Student: Which surface of the target, the alphaproteobacterial flagellar protein FliS, does this 93-residue minibinder cover?

Target sequence: MFSDLLKIVVDGGYAVRAYEDCARRARSRIPSEPQNAAALLLISYAAQRFVDAYDDQPLPVDEANDELTRFSSMLGTLDESLASGDPEKELSGLNSVAARIFEAVNA

Starting binder: SERRARLEAALRLLRLLVDFERDSLLAELRRAGDDEGADEVEATFRQLADAVDRFADENLDDEDFDFYEFADFIVRIERAMARAGRRVKRRLQ

Folding the sequences together gives this model.
């Protein structure tokens, strides 16, 4: 469901620019995928927060790998939650990912 | 309905993001002692929060609701938040 968005980050040469492209792509999918609008909004916001954190900053390889692992985990959670078809599980997945985004930003 | 639940979840999330972005920008401005900038952010984000709440009130129970209009609304809110963020960055240079 969201593996193409993760692929943008993986295939990108510069992690910051790749996350920016990922955020734009997620937003651009919302009109054609209204059922995924909340997840796409959250993916866009998470990717943009990474861009804001590392714009004009050094990005060591270890930190880039850690951030990719965390981002991949968030997208996986959203994919599983929305694939369940259960509204309560979908809401739980959205809330879980949102909480992780706020913890990372405030750290 | 499933459709209503998805719209409601997305609007609640959008409302939370508006509040969080407001608080993030206020923290920067207040650390800098920029009370005028803080007042502007408060006013701008109050209008955005009200717009989200009105959108929910008008559309959650509309069975003919067009999700293209919802997606367009989200983009408009995100763009307004981005503009506010750029204004704050310029004030704090």
């Amino acid at each position: 469901m969201f593996s193409d968005l993760l692929k943008i980050v993986v295939d990108g040469g510069y992690a910051v620019r790749a996350y920016e492209d990922c955020a734009r792509r997620a937003r651009s999918r919302i009109p054609s995928e209204p059922q995924n609008a909340a997840a796409l909004l959250l993916i866009s916001y998470a990717a943009q927060r990474f861009v804001d954190a590392y714009d004009d900053q050094p990005l060591p390889v270890d930190e880039a790998n850690d951030e990719l692992t965390r981002f991949s985990s968030m997208l996986g959670t959203l994919d599983e939650s929305l694939a369940s078809g259960d509204p309560e599980k979908e809401l739980s997945g959205l809330n879980s990912v949102a909480a992780r985004i706020f913890e990372a930003v405030n750290a | 309905s499933e459709r209503r639940a998805r719209l409601e979840a997305a609007l609640r999330l959008l409302r939370l993001l508006v509040d969080f972005e407001r608080d993030s920008l206020l923290a920067e401005l207040r650390r800098a002692g920029d009370d005028e900038g803080a007042d502007e952010v408060e006013a701008t984000f109050r209008q955005l929060a009200d717009a989200v709440d009105r959108f929910a009130d008008e559309n959650l129970d509309d069975e003919d609701f067009d999700f293209y209009e919802f997606a367009d609304f989200i983009v408009r809110i995100e763009r307004a938040m981005a503009r506010a963020g750029r204004r704050v960055k310029r004030r704090l240079q």

Tutor: A mostly helical face, where the target's Ala38, Leu41, Leu42 and Phe102 lie near Arg27, Arg49 and a loop carrying Pro34 and Gln35. The binder covers it with helices 1 and 3. All structures and binding effects here are computed, not measured.

Student: Taking that binder as the parent sequence, does Leu13→Val + Glu21→Tyr + Phe67→Leu sacrifice binding strength?

Tutor: Yes, predicted strength drops. In the parent sequence, Leu13 rests on the target's Ala38, Leu41 and Leu42, Glu21 pairs with its Arg49, and Phe67 meets its Pro34. The variant cannot be placed reliably, and no single swap can be blamed.

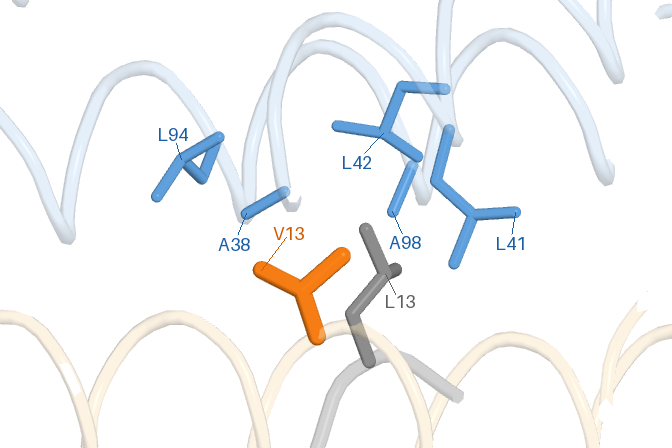
Leu13→Val, with the old side chain gray, the new one orange and target residues, including Ala38, Leu41 and Leu42, blue. Only one of the repeated predictions is pictured each time, with dashes for its possible hydrogen bonds; the description keeps to bonds found in a majority of the models.

Student: Before I put Arg6→Trp on the order sheet, does it hurt binding?

Tutor: No, it is predicted to help greatly, and this becomes the parent sequence. Arg6, on helix 1, hydrogen-bonds to the target's Gln35 backbone and forms a salt bridge with its Glu90. Tryptophan gives up both and lies against the loop's Pro34 and Gln35, probably because a broad ring suits proline's nonpolar surface.

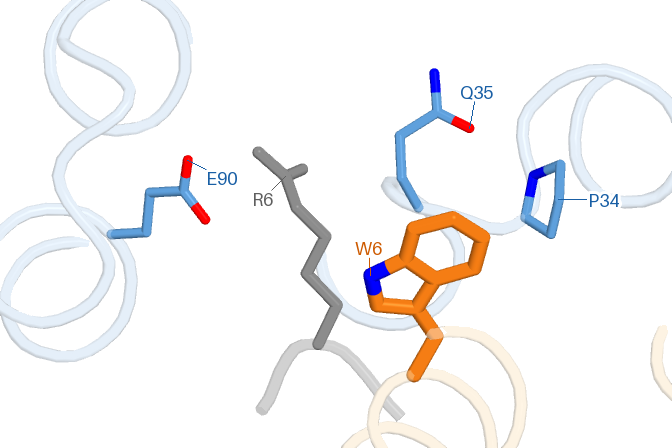
Arg6→Trp beside target Pro34, Gln35 and Glu90.

Student: Does Ala10→Leu + Leu13→Val + Leu17→Phe help or hurt?

Tutor: It hurts modelled binding badly. These helix 1 residues cover target Ala37, Ala38, Leu41, Leu42, Tyr45 and Phe102. Enlarging two and shrinking one may spoil the fit, but there is no dependable structure to check.

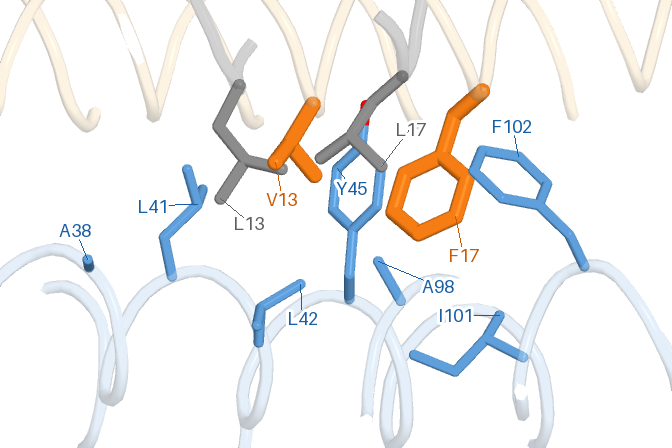
Leu17→Phe and Leu13→Val near target Leu41, Leu42, Tyr45 and Phe102.

Student: Does Phe20→Leu sacrifice strength?

Tutor: No, predicted strength improves, and the swap is kept. Phenylalanine on helix 1 touches target Phe102 and Val105, whereas leucine touches Ala98 and Phe102. The binder's Leu17 also gains target Leu42, so the smaller side chain may let the helix settle more snugly.

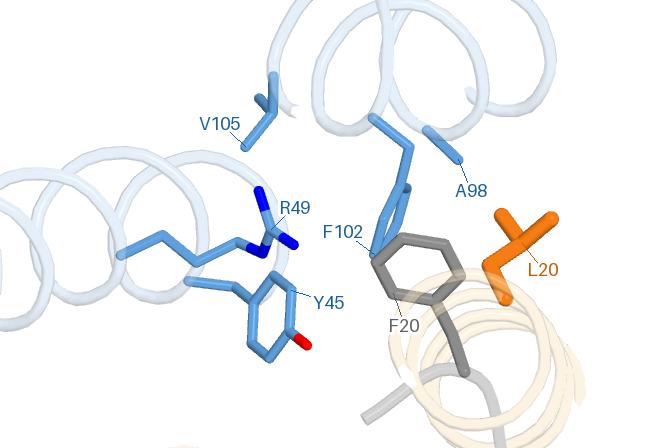
Phe20→Leu beside target Ala98, Phe102 and Val105.

Student: Before I order Tyr68→Gly, does it hurt?

Tutor: No, it's essentially neutral in the prediction, and the parent sequence stands. Tyrosine on helix 3 leans on target Pro31, which glycine hardly reaches, so that contact seems dispensable.

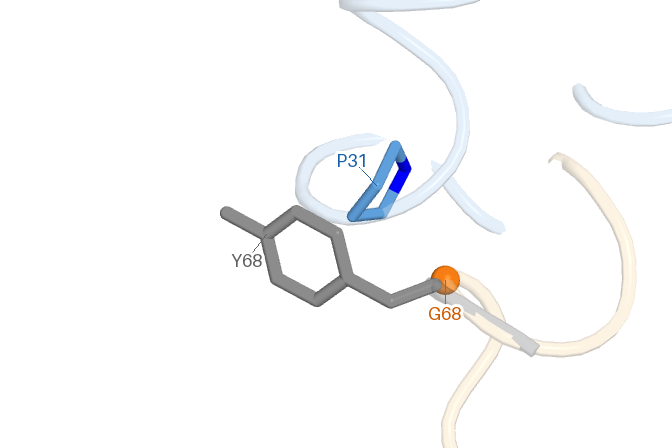
Tyr68→Gly beside target Pro31.

Student: Does Tyr68→Leu help or hurt?

Tutor: Neither, as modelled. Leucine keeps the contact with target Pro31, apparently serving as well as the aromatic ring.

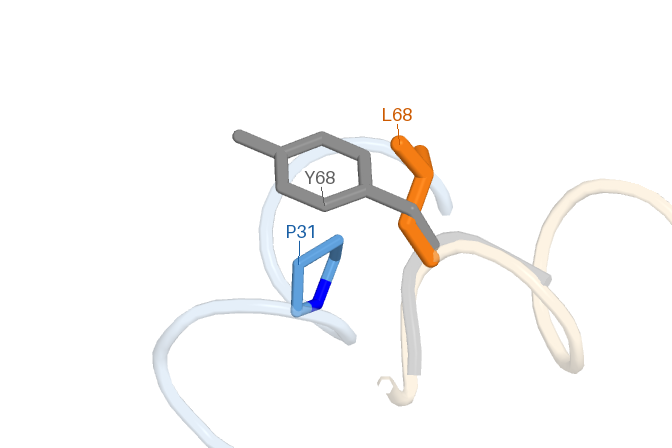
Tyr68→Leu beside target Pro31.

Student: Does Tyr68→Glu cost any strength?

Tutor: No, predicted strength is preserved. Even glutamate lies against target Pro31, so this position appears to accept very different chemistries. The parent sequence retains tyrosine.

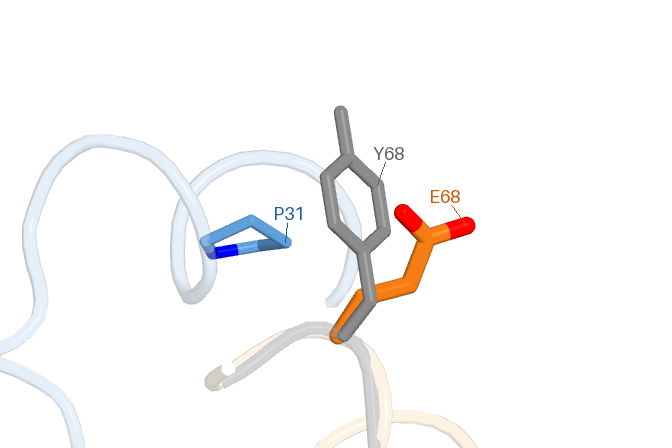
Tyr68→Glu beside target Pro31.

Student: Before Trp6→Val + Leu17→Trp + Ser24→Tyr goes on the order sheet, does it hurt?

Tutor: Yes, computed binding suffers severely, with no convincing placement. In the parent sequence, Trp6 covers the target's loop, Leu17 nestles among its Leu41, Leu42, Tyr45 and Phe102, and Ser24 grazes its Arg49 and Phe102. Crowding at 17 is plausible, but the swaps aren't separated.

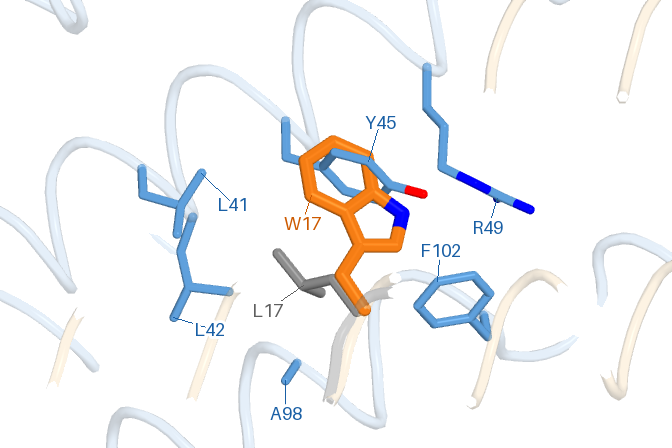
Leu17→Trp, overlaid on the parent sequence's pose, among target Leu41, Leu42, Tyr45 and Phe102.

Student: Does Trp6→Gln help or hurt?

Tutor: It hurts predicted binding. Glutamine still meets target Pro34 and Gln35, but presumably offers less nonpolar surface than tryptophan. The binder's Phe70 also loses touch with target Ile30.

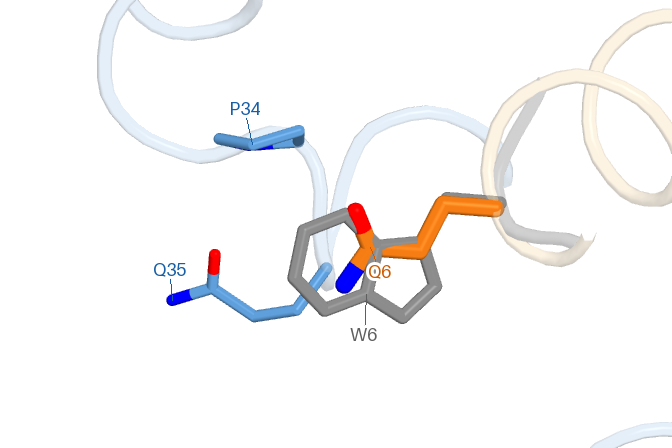
Trp6→Gln beside target Pro34 and Gln35.

Student: Does Glu21→Met + Gln47→Ser + Phe67→Asp sacrifice strength?

Tutor: Yes, a large loss is predicted, and the bound arrangement is uncertain. Methionine cannot reproduce Glu21's salt bridge to target Arg49, and aspartate puts a charge where Phe67 meets target Ile30, Pro34 and Ala37. Either could matter. Gln47, on helix 2, has no lasting target contact.

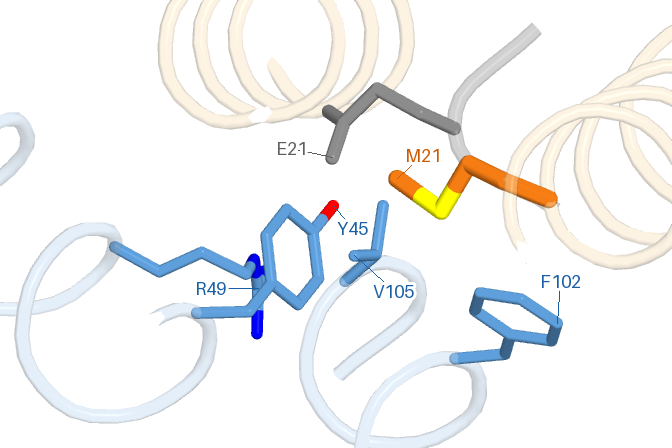
Glu21→Met near target Tyr45, Arg49 and Phe102.

Student: Before I order Phe67→Tyr, does it hurt?

Tutor: Yes, modelled binding suffers greatly. Phenylalanine on helix 3 contacts target Ile30, Pro34 and Ala37, while tyrosine keeps only Pro34, and the binder's Ile74 loses target Arg27. The added hydroxyl probably fits poorly in this nonpolar patch.

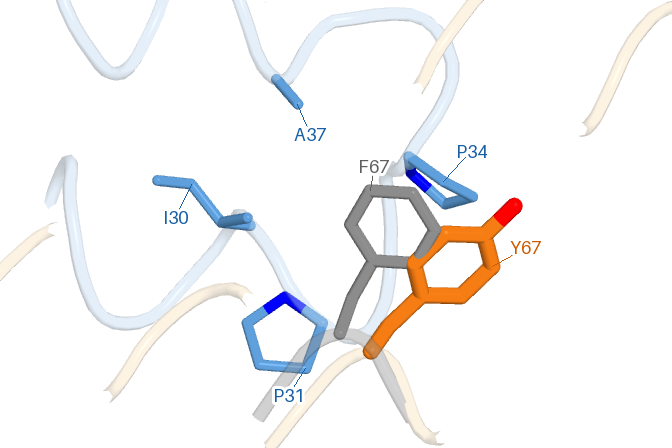
Phe67→Tyr beside target Ile30, Pro34 and Ala37.

Student: Does Glu21→Gln + Glu28→Trp + Arg31→Lys help or hurt?

Tutor: It hurts a great deal in the prediction. Gln21 hydrogen-bonds to target Tyr45 and Arg49, but lacks glutamate's salt bridge and its contact with target Phe102. Positions 28 and 31 make no consistent target contact before or after, so the lost charge is a suspect, though unproven.

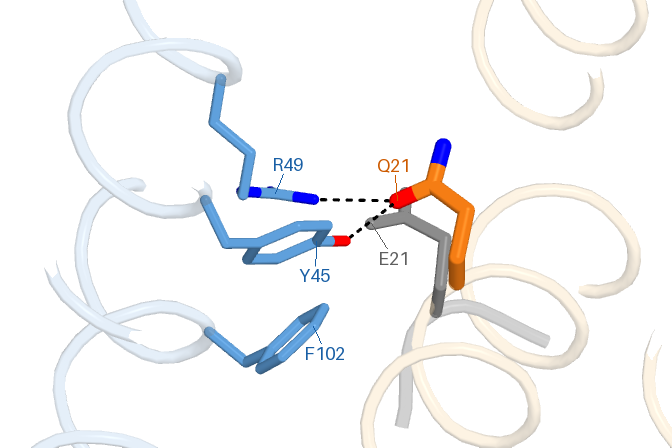
Glu21→Gln beside target Tyr45, Arg49 and Phe102.

Student: Does Leu20→Val + Ala71→Gln + Glu78→Tyr sacrifice strength?

Tutor: Yes, predicted strength falls sharply. Valine shortens the side chain facing target Ala98 and Phe102, glutamine adds bulk where Ala71 skims target Arg27, and tyrosine removes Glu78's charge pairing with that arginine. Without a trustworthy structure, the cause stays open.

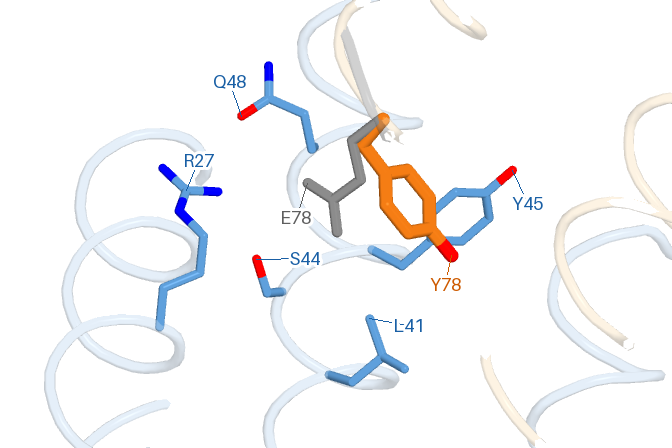
Glu78→Tyr, overlaid on the parent sequence's pose, near target Arg27, Tyr45 and Gln48.

Student: Before I add Leu14→Lys to the order, does it hurt?

Tutor: Yes, expected binding suffers heavily, and the binder finds no clear placement. Leu14, on helix 1, sits against target Leu41. Lysine would likely bury a charge there, losing its surrounding water without gaining a partner.

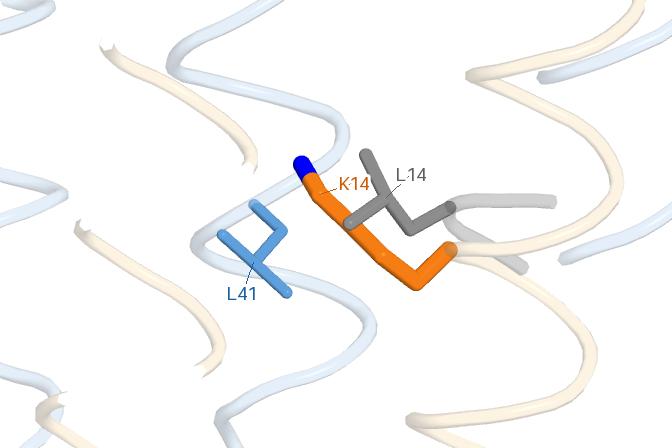
Leu14→Lys beside target Leu41.

Student: Does Ala9→Leu + Leu13→Ile + Tyr68→Gly help or hurt?

Tutor: It helps predicted binding, and all three swaps enter the parent sequence. Ala9 only brushes target Ala38, while leucine rests on it and reaches Leu94. Ile13 trades target Ala38 for Leu94, keeping Leu41 and Leu42, and the binder's Leu16 gains target Asn95 and Ala98. Gly68 nearly lets go of target Pro31 and is neutral alone, so the helix 1 pair probably supplies the gain by widening the nonpolar contact.

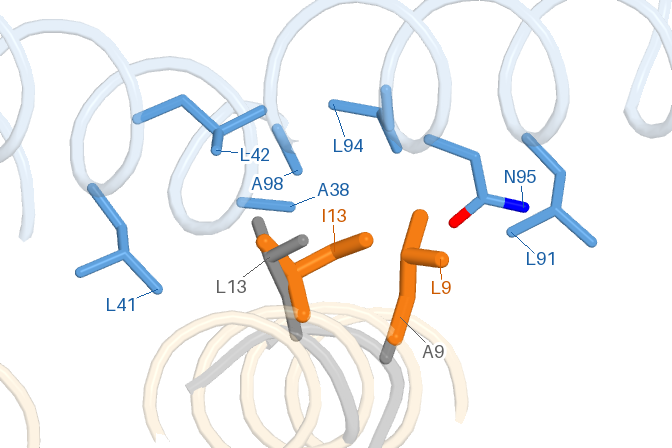
Leu13→Ile and Ala9→Leu among target Ala38, Leu41, Leu42 and Leu94.

Student: Does Leu20→Phe + Phe67→Tyr + Ala71→Ser sacrifice strength?

Tutor: Yes, much of the computed strength goes. Phe20 trades target Ala98 for Val105, and the binder's Leu16 loses target Asn95 and Ala98. Tyr67 keeps phenylalanine's contacts here, and Ser71 adds a hydrogen bond to the target's Arg27 backbone. The loss fits the single-swap comparisons, which favor Leu20 and Phe67.

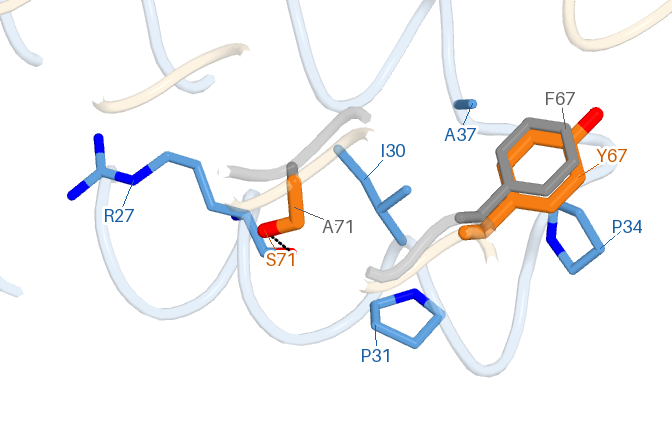
Phe67→Tyr and Ala71→Ser near target Arg27, Ile30, Pro34 and Ala37.

Student: Before I order Ile74→Glu, does it hurt?

Tutor: No, it is predicted to be about neutral and isn't kept. Isoleucine on helix 3 touches target Arg27 and Leu41. Glutamate retains only Leu41, with no salt bridge to the arginine. The contacts don't explain why charge is tolerated here.

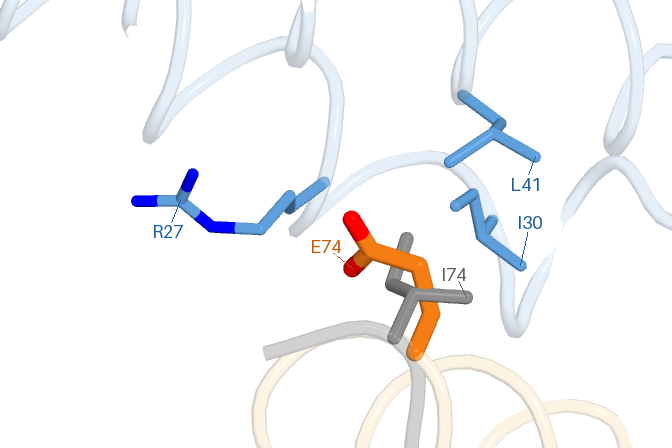
Ile74→Glu near target Arg27, Ile30 and Leu41.

Student: Does Glu78→Gln help or hurt?

Tutor: Neither, by prediction, so glutamate stays. The salt bridge from helix 3 to target Arg27 disappears, but glutamine hydrogen-bonds to the target's Tyr45 backbone and touches its Gln48, which may compensate.

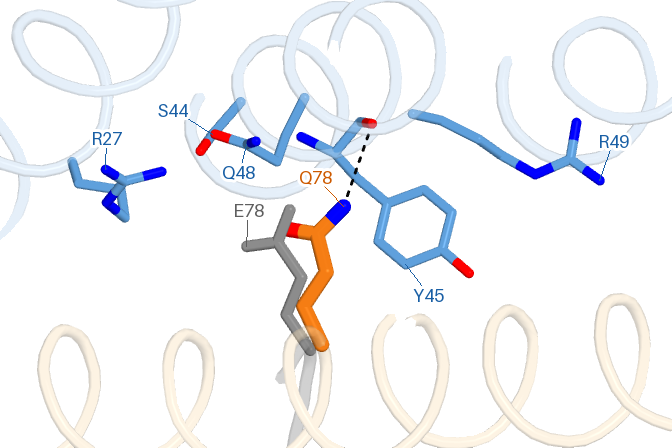
Glu78→Gln near target Arg27, Tyr45 and Gln48.

Student: Does Trp6→Tyr sacrifice strength?

Tutor: No, modelled strength is preserved, and the parent sequence is unchanged. Tyrosine covers target Pro34 and Gln35 as tryptophan does. Since arginine and glutamine both trail tryptophan, an aromatic ring seems to be what counts.

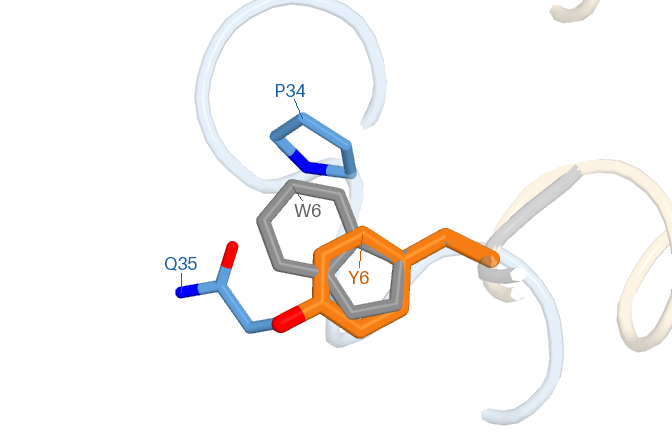
Trp6→Tyr beside target Pro34 and Gln35.

Student: Which design comes out best overall?

Tutor: The one carrying Arg6→Trp + Ala9→Leu + Leu13→Ile + Phe20→Leu + Tyr68→Gly. Its interface is modelled with confidence, and it is predicted to bind far better than the start.

Its sequence: SERRAWLELALRILRLLVDLERDSLLAELRRAGDDEGADEVEATFRQLADAVDRFADENLDDEDFDFGEFADFIVRIERAMARAGRRVKRRLQ

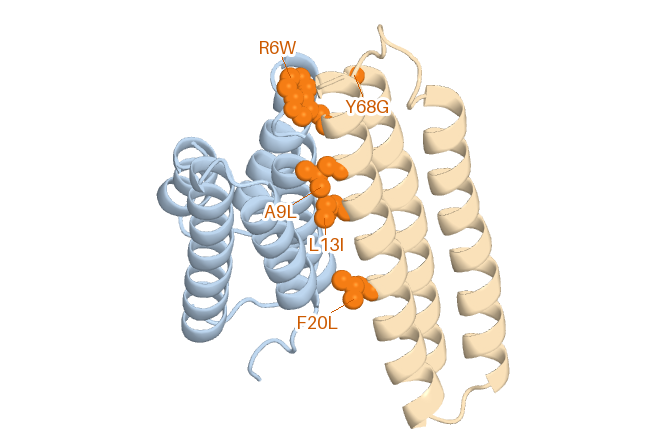
The whole final complex, with the target pale blue, the binder pale orange and side chains that differ from the start as orange spheres.

Student: So what does this target want from a binder?

Tutor: On helix 1, the predictions favor an aromatic ring at 6 against the target's Pro34 and Gln35. They then favor an aliphatic stripe of Leu9, Ile13, Leu14, Leu16, Leu17 and Leu20 over the target's Ala38, Leu41, Leu42, Leu94, Ala98 and Phe102. Glutamate at 21, facing target Arg49, looks worth keeping, although that evidence comes only from combined swaps.

On helix 3, they favor phenylalanine at 67 against target Ile30, Pro34 and Ala37. Position 68 is permissive, 74 accepts glutamate and 78 accepts glutamine. They disfavor lysine at 14, tyrosine at 67, phenylalanine at 20, arginine or glutamine at 6 and, less certainly, bulky rings at 17.